The target is a TNase-like domain-containing protein from unclassified Candidatus Saccharibacteria, possibly a single domain of it. The site is formed mostly by loops that mix charged and aromatic side chains, and the binder is a 117-residue nanobody.

Target sequence: MNGKQEKIRFIGVDTPETHKPNTPVQCYGPAAAAFTKNTIGSQRVRLGSDSLSTDRDRYGRLLRYVYLQDGTFLNERLVSEGYAFYYPYFPFTKSDQFSADQQAAMAAHRGLWGNCQPTPTDKGGWISNNQG

Starting nanobody: DVQLVESGGGVVQPGGSLRLSCVASGYTGSFDYMGWYRQAPGKEREKVAHINFDGSTNYADSAKGRFTISRDESKNTVYLQMNSLRPEDTAAYYCRAGSMELRAMYWGQGTLVTVSS

Backbone model:
Amino acid sequence: MNGKQEKIRFIGVDTPETHKPNTPVQCYGPAAAAFTKNTIGSQRVRLGSDSLSTDRDRYGRLLRYVYLQDGTFLNERLVSEGYAFYYPYFPFTKSDQFSADQQAAMAAHRGLWGNCQPTPTDKGGWISNNQG
Amino acid sequence: DVQLVESGGGVVQPGGSLRLSCVASGYTGSFDYMGWYRQAPGKEREKVAHINFDGSTNYADSAKGRFTISRDESKNTVYLQMNSLRPEDTAAYYCRAGSMELRAMYWGQGTLVTVSS
């Protein structure tokens, strides 16, 4: 890193919306945010890039895989535990792995798959729907 | 509605060239990603090349050195220049585009390329 505080966009992860203006909080969005915050805590994480992605998205956020000090692959953990959907809207090298993780989480009713009524979109993704 | 329409496919002899085009309509912004995939008979669909919003490119090993992806910045159009074509390049070629803003991925209907003597 260049020593500046940077915003990270997790490669392959589509978390339910929590803070978008004029948008209802999506089911499991607060749970996903809390899980990420608590799991990282104050530790320094290891960042990886992906050869199919740009270094930053068009909004300037770093596109990264995030690994915890204990070796946990946090991007994948979010999908496999049902805190996020697999992100299908551009390629990354681990896309088949994350797609399989999502299918397993769905079948096991983990996280949002057991606590929300998620619906697929006709654009390749999913929404968790409103909390209400 | 966003639509991707491919053109430029056809029948060509080994060693020949073709230029594929894909025009996106129904969206005035820019895609984060546009690319080409292909599917030969009896095979799974595979990536050939893609171009990102910043102009950076990525090629499958089978395409490197023979194919060139490019984009017309004044339009949502992507091209695939295919040179030194071989019989194993015979496939249906599909355009793909994705947008973070639209939370959407799109496919074209495909254009057939046949390389035979």
């Amino acid at each position: 890193m260049n020593g500046k505080q940077e915003k990270i966009r997790f490669i392959g992860v589509d978390t339910p919306e929590t803070h978008k203006p004029n948008t209802p909080v999506q089911c499991y969005g607060p749970a996903a945010a809390a899980f990420t915050k608590n799991t990282i805590g104050s530790q320094r994480v290891r960042l990886g890039s992906d050869s199919l992605s740009t270094d930053r998205d068009r909004y300037g956020r770093l596109l990264r895989y995030v690994y915890l000090q204990d070796g946990t692959f946090l991007n994948e953990r979010l999908v496999s535990e049902g805190y996020a959907f697999y992100y299908p809207y551009f390629p990354f090298t681990k896309s088949d792995q994350f797609s399989a993780d999502q299918q397993a989480a769905m079948a096991a009713h983990r996280g949002l798959w057991g606590n929300c009524q998620p619906t697929p979109t006709d654009k390749g993704g999913w929404i968790s729907n409103n909390q209400g | 509605d966003v639509q991707l329409v491919e053109s430029g496919g056809g029948v060509v002899q080994p060693g020949g060239s073709l230029r594929l085009s894909c025009v996106a309509s129904g969206y005035t912004g820019s895609f984060d990603y546009m690319g080409w995939y292909r599917q030969a008979p009896g095979k799974e669909r595979e990536k050939v090349a893609h171009i990102n919003f910043d102009g950076s490119t990525n090629y499958a090993d089978s395409a490197k050195g023979r194919f060139t992806i490019s984009r017309d910045e004044s339009k949502n159009t992507v091209y695939l220049q295919m040179n030194s074509l071989r019989p194993e390049d015979t496939a249906a070629y599909y355009c793909r585009a994705g947008s973070m803003e639209l939370r959407a991925m799109y496919w074209g209907q495909g254009t057939l390329v046949t390389v035979s003597s």

All structures and changes in binding described here are predicted, not measured. Residues are numbered sequentially along each chain, without an antibody scheme. Mutations are always in the binder, and each trial is compared with the baseline, the best design up to that point.

Trial 1 makes G98D in CDR3, where glycine only grazes target Y89. With this mutation, predicted binding weakens, and the baseline stands. D98 rests against target Y89 and hydrogen-bonds to the backbone of target F90, but binder Y33 loses its packing on that residue, which may outweigh the gain in this setting.

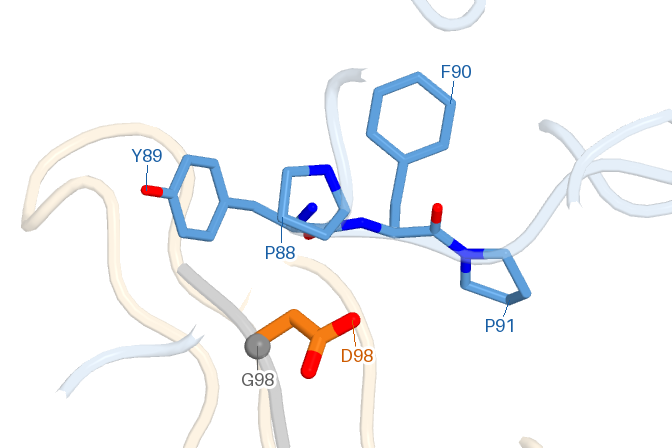
G98D beside target P88, Y89, F90 and P91, with the old side chain gray, the new one orange and target residues blue. Dashes in these pictures mark polar contacts in a single prediction; the text follows the consensus of the predictions, so the two can differ.

Trial 2 makes F31W+N52L. The backbone of F31 in CDR1 hydrogen-bonds to target R58, and N52 in CDR2 lies against target T54. The model suggests that the pair leaves affinity higher than before, and both mutations enter the baseline. W31 keeps the backbone bond, while binder L52 reaches target T54, F90 and P91. Binder F53 replaces Y33 against target F90, and binder S30 and H50 lose hydrogen bonds. Better cover of a nonpolar patch is a plausible cause, although neither mutation is tested alone.

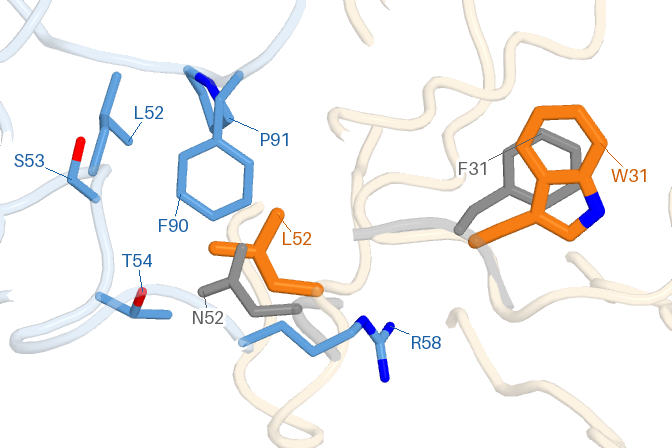
F31W+N52L with target T54, R58, F90 and P91.

Trial 3 makes F53W+M100E. F53 in CDR2 contacts target T54, D57, R58 and F90, and M100 in CDR3 contacts target D57, Y87 and F90. The pair is expected to lower affinity sharply and is dropped. The binder can no longer be placed reliably. A carboxylate near target D57 could be repelled, but the two effects cannot be separated.

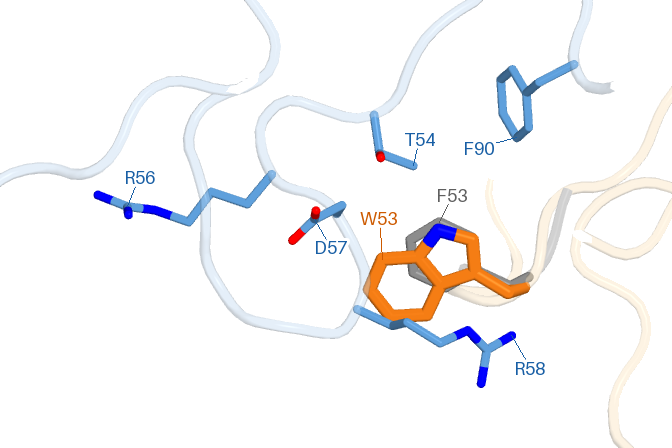
F53W among target T54, D57, R58 and F90.

Trial 4 makes D32S+R103K. D32 in CDR1 forms a salt bridge with target R58 and touches F90; R103 in CDR3 forms one with target D14 and meets Y89 through packing and a backbone hydrogen bond. The substitutions greatly reduce predicted affinity and are not kept. No dependable complex emerges, perhaps because serine removes one charge while lysine shortens the reach of the other.

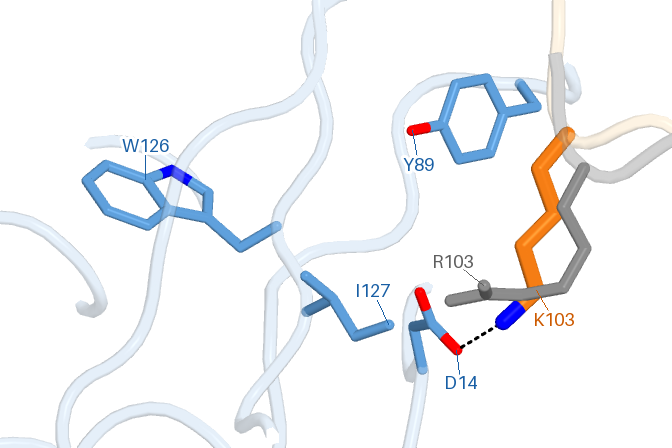
R103K with target D14, Y89, W126 and I127.

Trial 5 makes S30G+D32N in CDR1. S30 brushes target R58, the salt-bridge partner of binder D32. With these mutations, modelled binding weakens severely, and the baseline stands. The binding orientation becomes uncertain. Loss of the negative charge is a likely contributor, though glycine may also loosen the loop.

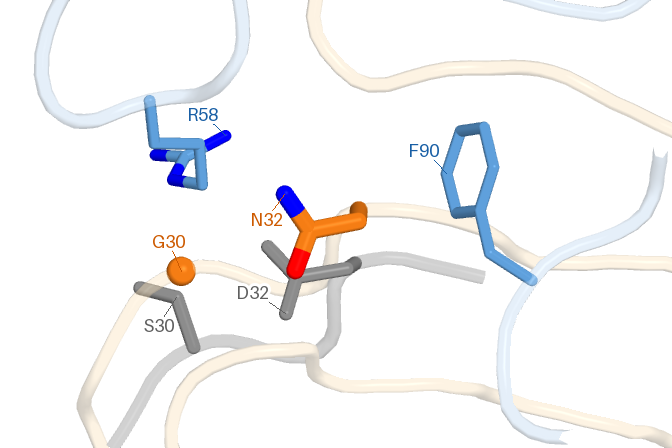
S30G+D32N near target R58 and F90.

Trial 6 makes G98D on the baseline carrying F31W+N52L, where G98 has no persistent target contact. The model suggests that affinity is higher than before, and the mutation is carried forward. D98 packs against target Y89, and binder R96 gains a hydrogen bond to the backbone of target P88. The contrast with trial 1 may arise because binder Y33 has already left target F90, so that cost no longer applies.

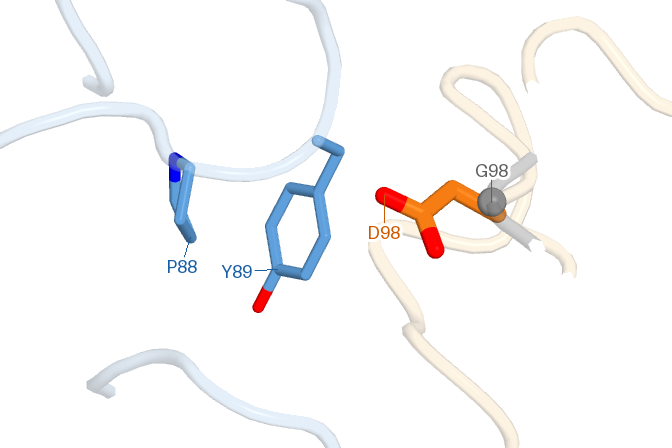
G98D beside target P88 and Y89.

Trial 7 makes F53Y, adding a hydroxyl to the ring that lies against target T54, D57, R58 and F90. This is expected to lower affinity steeply, and phenylalanine stays. Without a trustworthy structure the cause is unclear, but a polar group at the ring tip may be poorly accommodated.

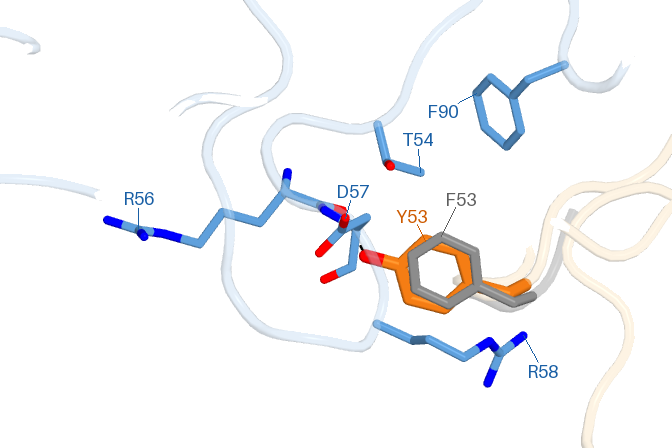
F53Y among target T54, D57, R58 and F90.

Trial 8 makes S56F in CDR2, where serine lightly touches target T54. The substitution strongly reduces computed affinity and is discarded. F56 settles against target L52, and the contacts do not explain the loss.

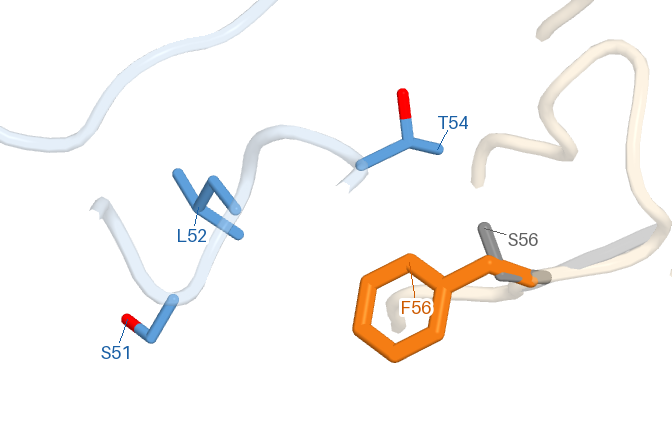
S56F near target S51, L52 and T54.

Trial 9 makes F53W+S99N. F53 contacts target T54, D57, R58 and F90, while S99 in CDR3 grazes target Y89. With this pair, predicted binding improves, giving a new baseline. W53 retains the packing and adds a hydrogen bond to target T54, whereas N99 remains peripheral. Binder E101 gains a salt bridge with target R9 and packing against Y59, though it also nears the like-charged target D57. The new polar contacts may explain the gain, which cannot be assigned to either mutation. Tolerance of W53 here casts suspicion on M100E in trial 3, although the backgrounds differ.

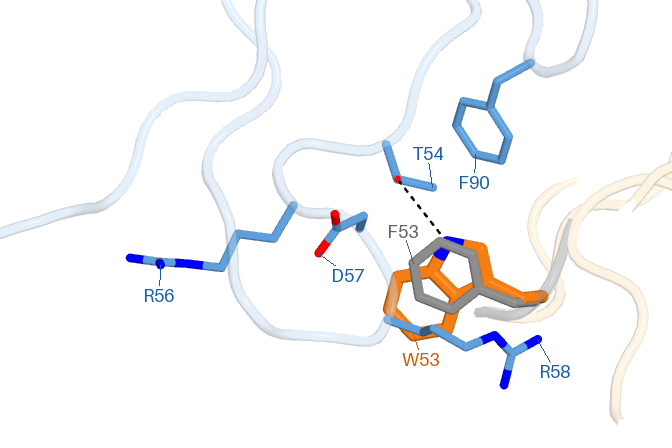
F53W with target T54, R56, D57, R58 and F90.

Trial 10 makes A104Y in CDR3, where alanine sits against target K123. The model suggests that affinity is lower than before, so alanine remains. Y104 still meets target K123, but binder M100 and E101 lose their contacts with target R9. The larger ring may shift the loop.

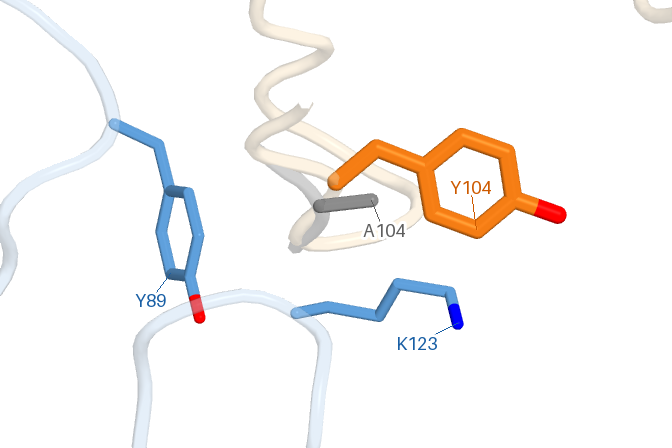
A104Y beside target Y89 and K123.

Trial 11 makes D32N alone, at the residue that pairs with target R58 and touches F90. It is expected to lower affinity drastically and is not retained. No reliable binding mode is found. Asparagine has nearly the shape of aspartate, so the result points to the charge, whose loss could also account for trials 4 and 5.

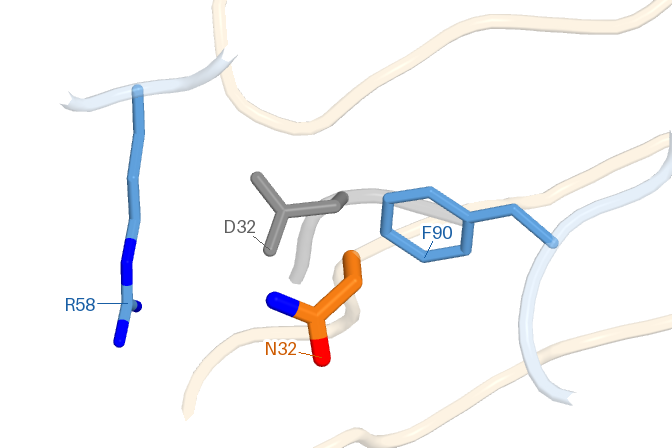
D32N near target R58 and F90.

Trial 12 makes L52R, where the binder's leucine covers target T54, F90 and P91. The substitution greatly reduces predicted affinity, and leucine stays. The arrangement of the complex is uncertain; a long, charged side chain probably suits this largely nonpolar patch poorly.

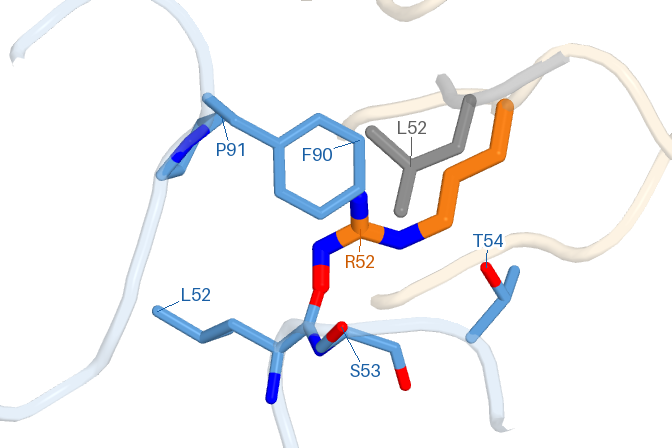
Binder L52R with target T54, F90 and P91.

Trial 13 makes N99R, at a residue in marginal contact with target Y89. With this mutation, modelled binding weakens, and the baseline is unchanged. R99 finds no lasting partner. Binder R103 gains packing against target D14 but loses its hydrogen bond to the backbone of target W126, suggesting an indirect effect through CDR3.

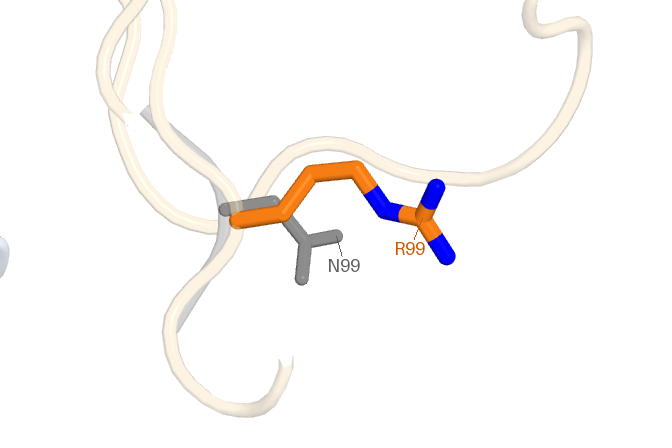
N99R, with no target residue close enough to be drawn.

Trial 14 makes M100A. The methionine packs against target R9, D57, Y87 and F90, and its backbone hydrogen-bonds to Y87. The model suggests that affinity is far lower than before, and methionine is kept. A100 preserves only the backbone bond, and binder E101 loses its salt bridges with target R9 and R61, along with its proximity to D57. Methionine appears both to fill space and to position its neighbour.

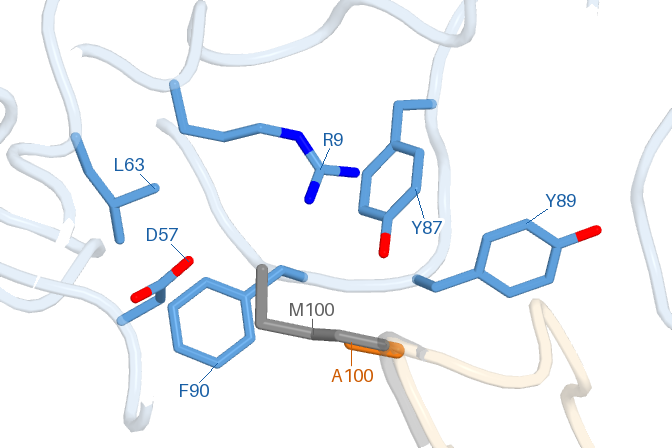
M100A among target R9, D57, Y87 and F90.

Trial 15 makes L52A+R96W. Binder L52 contacts target T54, F90 and P91, and R96 in CDR3 hydrogen-bonds to the backbone of target P88. The pair is expected to lower affinity sharply and is dropped. No credible placement results. Lost packing, a lost hydrogen bond or the bulk of tryptophan could each contribute.

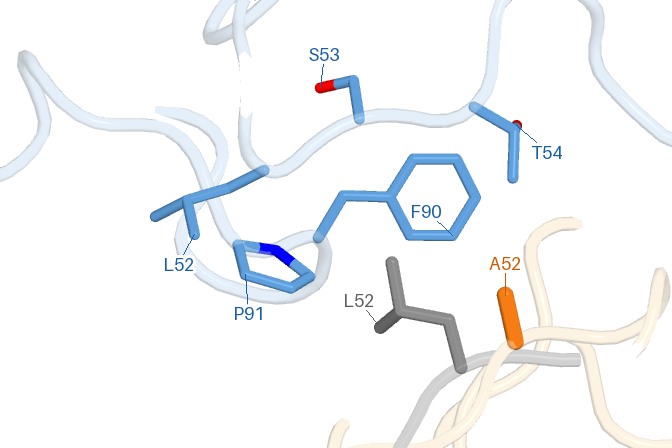
Binder L52A with target T54, F90 and P91.

Trial 16 makes A104G, removing the methyl group of the residue that rests on target K123. The substitution reduces predicted affinity and is not kept. G104 only skims target Y89 and K123, and binder E101 loses its salt bridge with target R9. Together with A104Y, this suggests that either extra bulk or extra flexibility here disturbs the loop.

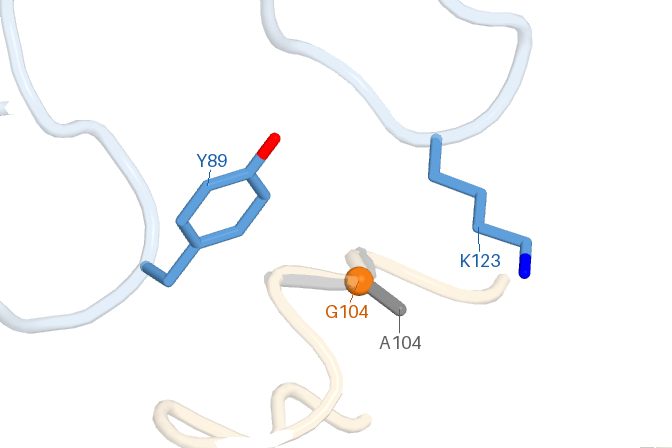
A104G beside target Y89 and K123.

Trial 17 makes L52Y+R103K. Binder L52 lies on target T54, F90 and P91, while R103 engages target D14, Y89 and the W126 backbone. With these mutations, computed binding weakens severely, and the baseline stands. The complex cannot be modelled with confidence. Tyrosine may crowd the patch, and lysine may fail to reproduce the hydrogen bonding of arginine.

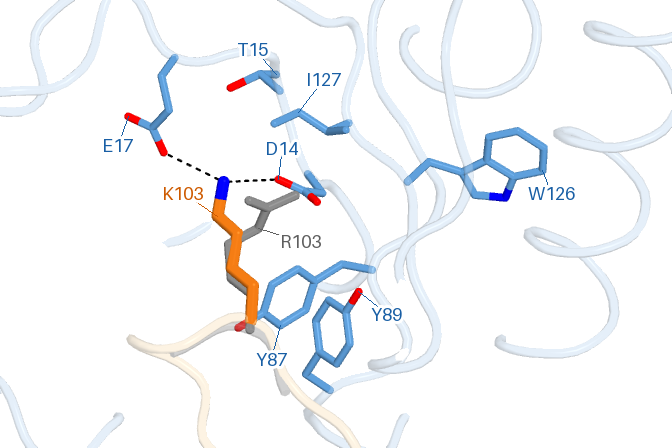
R103K with target D14, Y87, Y89 and W126.

Trial 18 makes S56T+R103L. S56 grazes target T54, and R103 links target D14, Y89 and W126. The model suggests that the pair leaves affinity far lower than before, and neither is retained. No dependable structure is obtained. Leucine cannot form the salt bridge, a likely cause, but trial 8 shows that position 56 can also be sensitive.

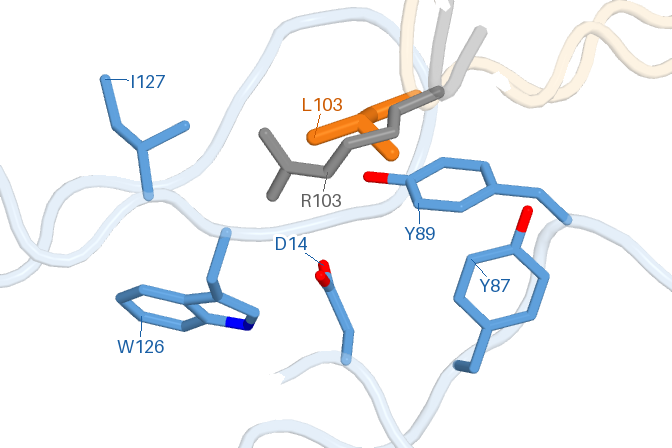
R103L with target D14, Y87, Y89 and W126.

The best design overall is that of trial 9, carrying F31W+N52L+F53W+G98D+S99N. It is predicted to bind far better than the starting nanobody, and its interface is modelled with confidence.

Final sequence: DVQLVESGGGVVQPGGSLRLSCVASGYTGSWDYMGWYRQAPGKEREKVAHILWDGSTNYADSAKGRFTISRDESKNTVYLQMNSLRPEDTAAYYCRADNMELRAMYWGQGTLVTVSS

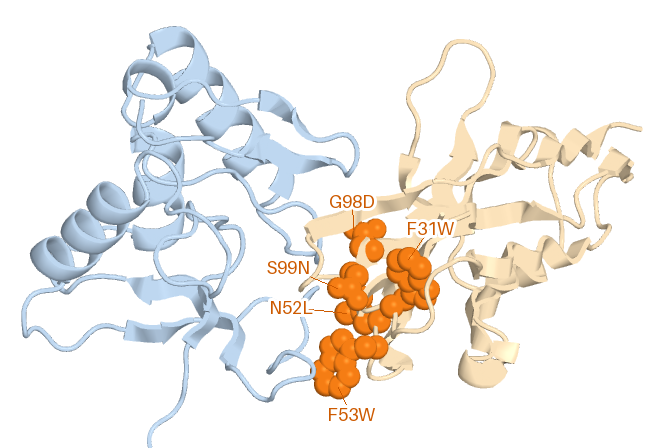
The final complex, with the target pale blue, the binder pale orange and side chains that differ from the start as orange spheres.

The predictions favor a binder that covers the nonpolar surface around target F90 and P91 and matches the nearby charges. The packing is best served by leucine at binder position 52, tryptophan or phenylalanine at 53 and methionine at 100. The charge pairs join binder D32 to target R58, binder E101 to target R9 and R61, and binder R103 to target D14. Support is most direct for D32, since R103 is changed only alongside other residues and E101 is never mutated. Alanine is preferred at 104, and aspartate at 98 helps only with F31W+N52L in place.

The predictions argue against neutralizing binder position 32, truncating 100, or placing arginine at 52 or 99, tyrosine at 53, phenylalanine at 56, or tyrosine or glycine at 104. They also favor preserving the CDR3 contacts as a group, because a mutation at one position in that loop can cost an interaction several residues away.